# Designing a minibinder for a Massilia protein

The target is a nuclear transport factor 2 family protein from Massilia.

Target sequence: MKGLTSIAALIAAKFLAAQFLAAPPVAAQPVRAATPAVRPPTESAVAAGSETHAAFLALERQRASAILRRDIPALRALMDRHYYHVDSRGRARSKAELLSALERDDFRYRVYDIESAEVRLLDRGSAAVVTGTFRTQQASGEAKPFRGRYVRVWTHQPDGWKTTFNQSTEIRPAQAGCPCD

Starting binder sequence: DLLDESDLKGKSLEEKIELIKKQFKGIIEKAPEEDKESMAKQSDFSLNLLKGGLYEKVMFAAILAVIKNAVMSQ

All structures and binding outcomes here are predictions drawn from modeled interfaces, not measurements.

## Mutant 1

Q: What does swapping the binder's aspartate 35 to tryptophan, in helix 2, do?

A: It is predicted to diminish binding. Asp35 forms a salt bridge with the target's Arg172, whereas tryptophan rests against that arginine and neighboring Glu170. The binder shifts and gains hydrogen bonds near its C-terminus, but these apparently cannot replace the charge pairing. The starting design remains the parent.

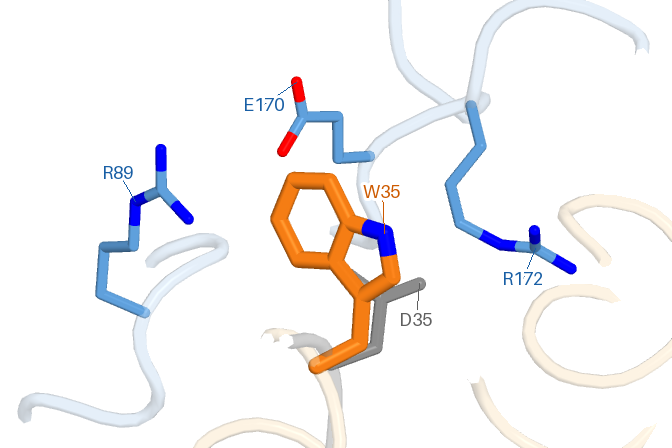
Aspartate 35 (gray, overlaid on the new pose) to tryptophan (orange), with target Arg89, Glu170 and Arg172 in blue. Here and below, any dashes link polar atoms that lie close in one sampled model; only those that persist from model to model count as bonds in the text.

## Mutant 2

Q: How does glycine 52 to serine, also in helix 2, fare?

A: The swap is predicted to boost binding. Neither residue keeps steady contact with the target, although binder Glu34 gains a salt bridge to target Arg172. Serine is less flexible than glycine and may steady the helix. Ser52 joins the parent.

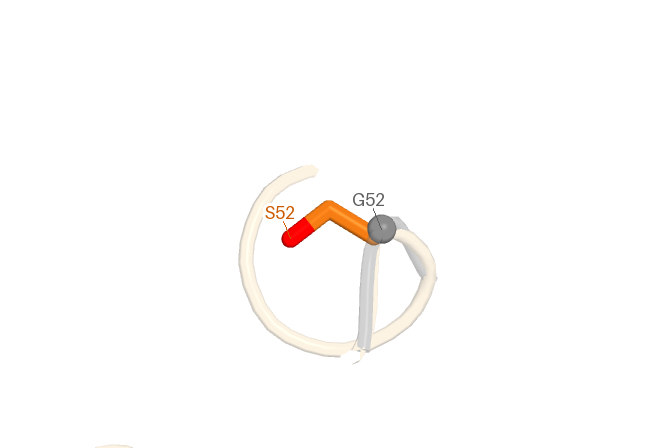
Glycine 52 to serine, with no target residue near enough to show.

## Mutant 3

Q: What follows from asparagine 69 to threonine, alanine 70 to glutamine and methionine 72 to glutamate, all in helix 3?

A: Together they are predicted to diminish binding sharply. Positions 69 and 72 still lie against the target's Arg149, Glu72 adds a salt bridge to it, and Gln70 meets target Thr169 more fully. Elsewhere, contacts disappear, including binder Gln42's hydrogen bond to target Gln167. The local gains may cost the overall fit, but no single swap can be blamed.

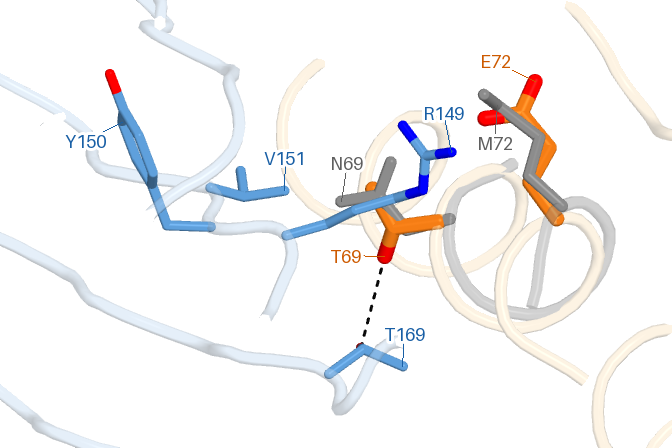
Asparagine 69 to threonine and methionine 72 to glutamate, with target Arg149, Tyr150, Val151 and Thr169.

## Mutant 4

Q: What about tyrosine 55 to histidine, in the loop between helices 2 and 3?

A: A boost in binding is predicted. Neither ring touches the target consistently, so the contacts leave the gain unexplained. The parent now carries Ser52 and His55.

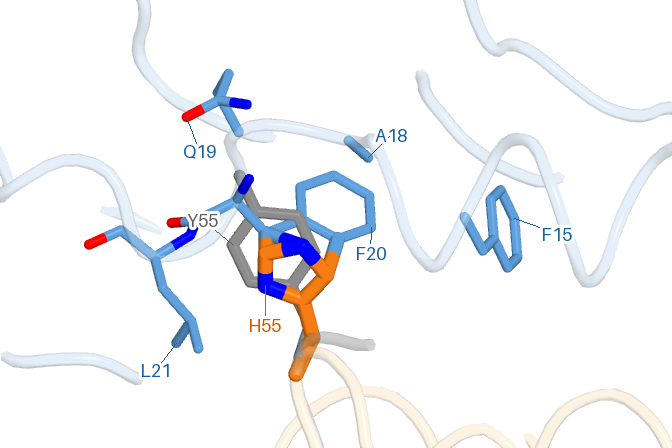
Tyrosine 55 to histidine, overlaid in the new pose, with target Phe15, Gln19 and Phe20.

## Mutant 5

Q: How does binding respond to methionine 59 to leucine, in helix 3?

A: It is predicted to diminish. Met59 grazes the target's Phe165, while leucine makes no lasting contact. Both are hydrophobic, but the shorter, branched leucine probably lacks the reach.

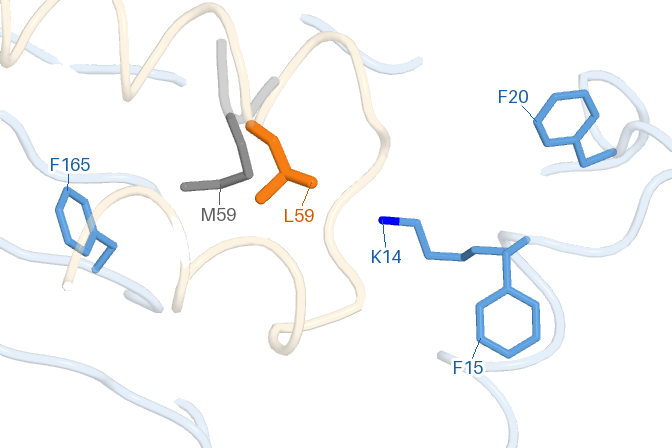
Methionine 59 to leucine, with target Lys14, Phe15, Phe20 and Phe165.

## Mutant 6

Q: What comes of glutamine 42 to arginine in helix 2, histidine 55 to tyrosine in the loop and alanine 65 to leucine in helix 3?

A: This mutant is predicted to diminish binding. Arg42 stays against the target's Gln167 and hydrogen-bonds to its Ser88 backbone. Tyr55 reaches target Thr155 and Thr164, and Leu65 extends from target Val151 to Thr131. However, binder Phe45 loses target Phe165, an aromatic contact that may matter more than these additions.

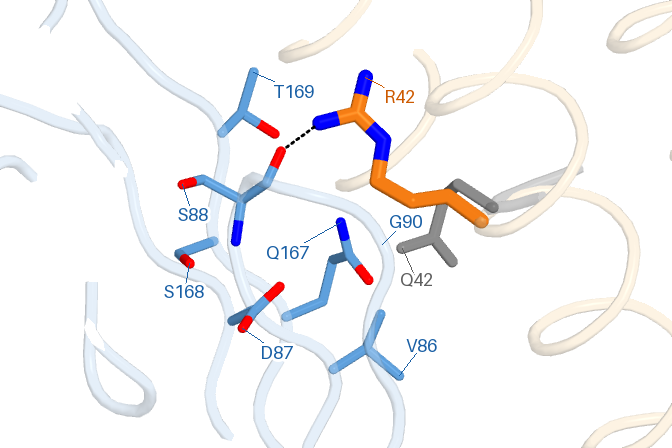
Glutamine 42 to arginine, with target Ser88, Gly90 and Gln167.

## Mutant 7

Q: What is the effect of leucine 49 to tryptophan, in helix 2?

A: Predicted binding is greatly diminished. Leucine sits against the target's Phe165, and tryptophan touches both Phe165 and Tyr84. That extra contact does not explain the drop, though the bulky ring may fit poorly beside these aromatic residues.

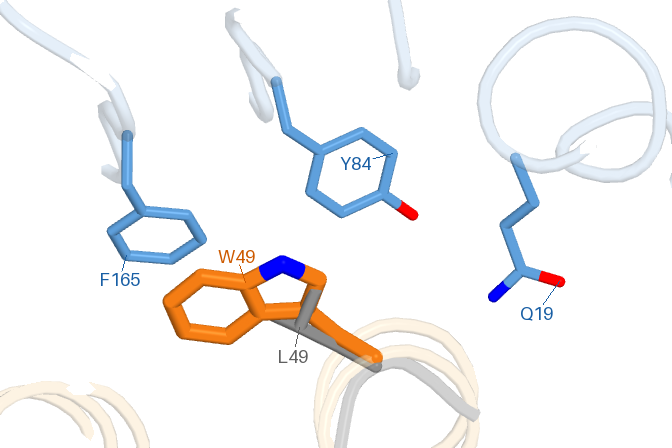
Leucine 49 to tryptophan, overlaid in the new pose, with target Gln19, Tyr84 and Phe165.

## Mutant 8

Q: How do serine 52 to glycine, histidine 55 to leucine and alanine 61 to proline act together?

A: They are predicted to diminish binding substantially. Gly52 stays clear of the target, Leu55 brushes its Asp123, and Pro61 presses on its Leu122, which alanine only skims. Proline lacks a backbone amide hydrogen and may distort helix 3, but the mutant also removes both earlier favorable swaps.

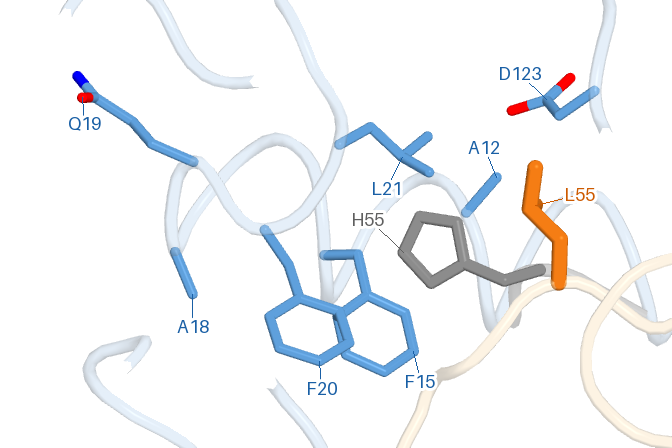
Histidine 55 to leucine, with target Phe15, Phe20 and Asp123.

## Mutant 9

Q: What happens with alanine 70 to glycine, in helix 3?

A: The swap is predicted to diminish binding. Both residues make only glancing contact with the target's Thr169, and nearby binder residues even gain hydrogen bonds. Glycine's lower tendency to form a helix is a plausible cause.

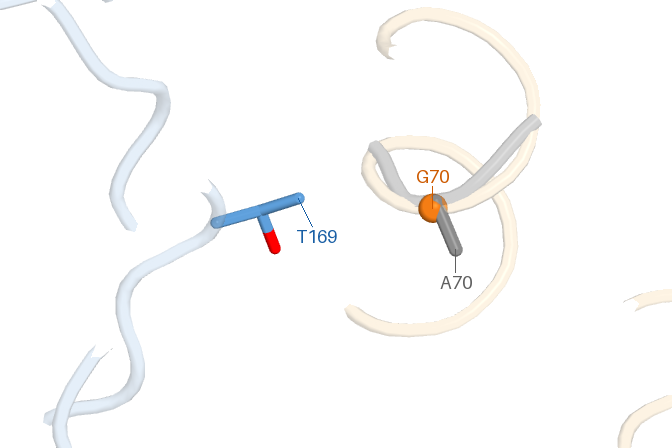
Alanine 70 to glycine, with target Thr169.

## Mutant 10

Q: Helix 2 receives glutamate 34 to aspartate, glutamine 42 to glutamate and phenylalanine 45 to glutamine. What results?

A: Predicted binding is essentially unchanged, and the parent is kept. The binder shifts: position 34 loses its light touch on target Arg172, and position 42 moves from target Gln167 to Gly90. Gln45 gives up target Phe165 but keeps Val86 and hydrogen-bonds to Tyr84, as does binder Asn48. These polar contacts may offset the lost aromatic packing.

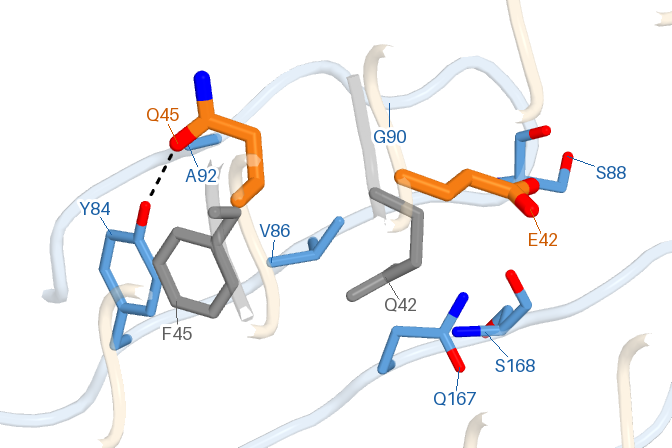
Glutamine 42 to glutamate and phenylalanine 45 to glutamine, overlaid in the new pose, with target Tyr84, Val86, Gly90 and Gln167.

## Mutant 11

Q: How does lysine 57 to leucine, early in helix 3, compare with the parent?

A: It is predicted to diminish binding. Either side chain leans on the target's Leu122, so the contacts offer little explanation. This position may be partly exposed to water and better suited to a charged residue.

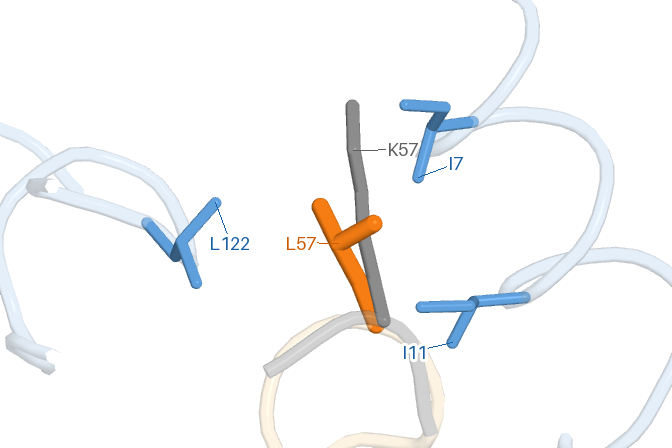
Lysine 57 to leucine, overlaid in the new pose, with target Ile7, Ile11 and Leu122.

## Mutant 12

Q: What about serine 52 to glutamate in helix 2, with asparagine 69 to tryptophan and serine 73 to isoleucine in helix 3?

A: Binding is predicted to diminish severely. The mutant cannot be placed reliably on the target, so its contacts are unknown. In the parent, Asn69 rests on target Arg149 and Ser73 hydrogen-bonds to the backbone of target Glu170. Large hydrophobic side chains may be ill suited to this polar patch.

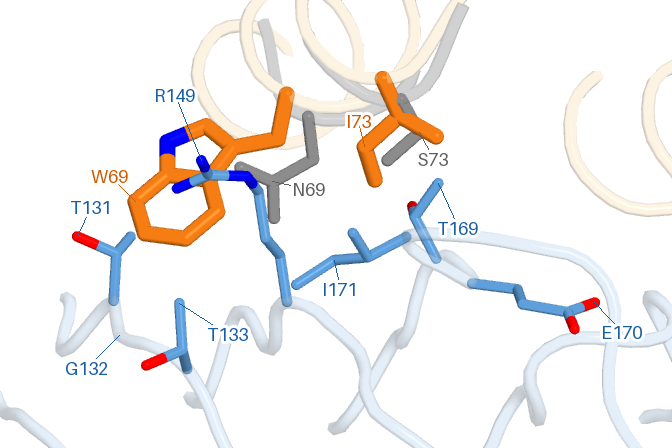
Asparagine 69 to tryptophan and serine 73 to isoleucine, with target Arg149, Thr169 and Glu170.

## Mutant 13

Q: What does alanine 62 to valine, midway along helix 3, do?

A: It is predicted to diminish binding steeply. Alanine lightly touches the target's Val129, Val151 and Val153. Valine meets target Phe165 instead, and binder Val66 loses target Val151. The branched side chain may wedge the helix away from the sheet.

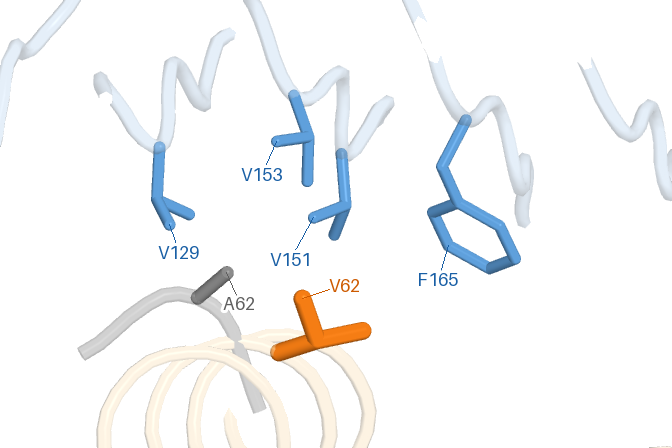
Alanine 62 to valine, with target Val129, Val151, Val153 and Phe165.

## Mutant 14

Q: And valine 58 to methionine, one turn earlier?

A: This swap is predicted to diminish binding greatly. Valine nestles against the target's Leu122 and Ala127, while methionine keeps Leu122 but trades Ala127 for Val153 and Thr155. Binder Ser73 also loses its hydrogen bond to target Glu170, suggesting that the longer side chain disturbs how the helix sits.

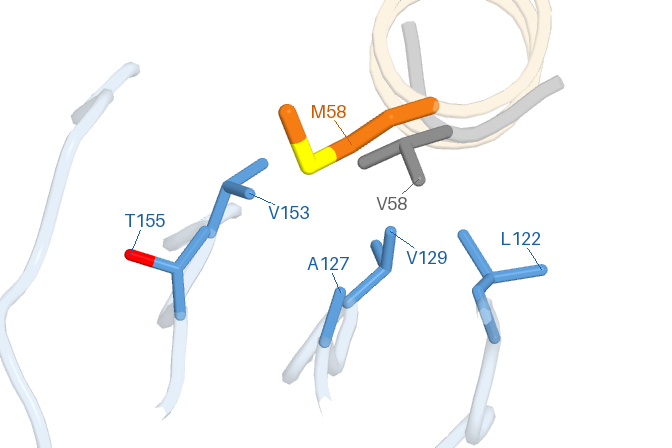
Valine 58 to methionine, with target Leu122, Ala127, Val153 and Thr155.

## Mutant 15

Q: What comes of methionine 39 to tyrosine in helix 2, leucine 54 to glutamate in the loop and lysine 57 to aspartate in helix 3?

A: The combination is predicted to boost binding. Tyr39 newly grazes target Thr169, position 54 still has no steady partner, and Asp57 eases off target Leu122. Binder Ala61 takes over from Val58 against that leucine, and Asn69 hydrogen-bonds to the target's Tyr150 backbone. Helix 3 may settle more favorably, though no swap can be credited alone. All three join the parent.

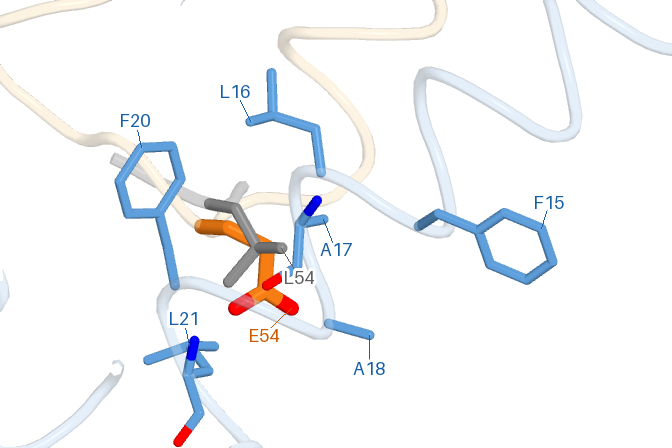
Leucine 54 to glutamate, with target Phe15, Leu16, Phe20 and Leu21.

## Mutant 16

Q: How do glutamate 54 to histidine and histidine 55 to proline in the loop fare with valine 66 to arginine in helix 3?

A: They are predicted to diminish binding sharply. His54 brushes target His82 and Thr164, while Pro55 finds no stable contact. Arg66 hydrogen-bonds to target Gln167 but gives up valine's packing on Val151. The binder shifts, separating its Phe45 from target Ala92 and its Met59 from target Phe165. A long, charged residue on this largely hydrophobic face is a likely cause, though the loop swaps may contribute.

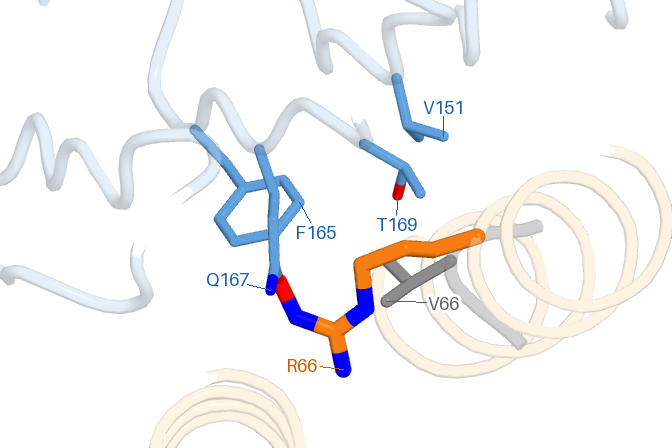
Valine 66 to arginine, with target Val151, Phe165, Gln167 and Thr169.

## What this target wants

The best design is mutant 15, predicted to bind far better than the start. It carries Tyr39, Ser52, Glu54, His55 and Asp57.

Final binder sequence: DLLDESDLKGKSLEEKIELIKKQFKGIIEKAPEEDKESYAKQSDFSLNLLKSGEHEDVMFAAILAVIKNAVMSQ

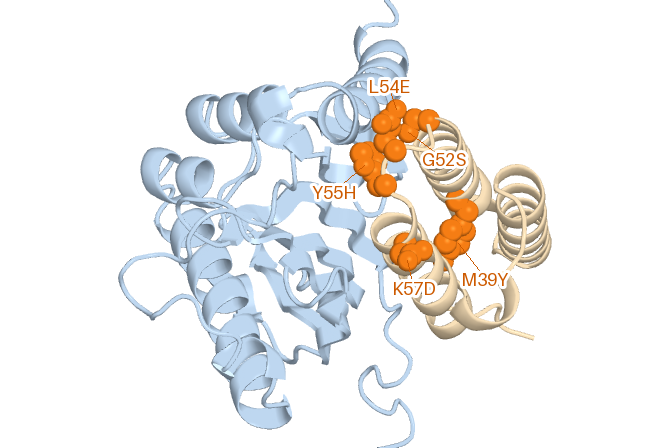
The final complex, with the target pale blue, the binder pale orange and side chains that differ from the start as orange spheres.

The predictions favor a closely fitted hydrophobic face against the target's strands. Binder Phe45 covers target Tyr84, Val86, Ala92 and Phe165, although glutamine is tolerated there alongside other swaps. Helix 3 does best with compact Val58, Ala62, Ala65 and Val66, plus a flexible Met59 that reaches target Phe165.

Around that face, the favored design is polar. Its acidic Glu5 and Asp35 pair with target Arg120 and Arg172, and its Gln42 hydrogen-bonds to target Gln167. Its Ser38, Asn69 and Ser73 hydrogen-bond to the target's backbone.

The predicted gains come from swaps with little direct contact, mostly polar residues in and around the loop between helices 2 and 3. The predictions disfavor extra bulk at binder positions 49, 58 and 62, tryptophan at 35, leucine at 57 or 59, and glycine or possibly proline within helix 3.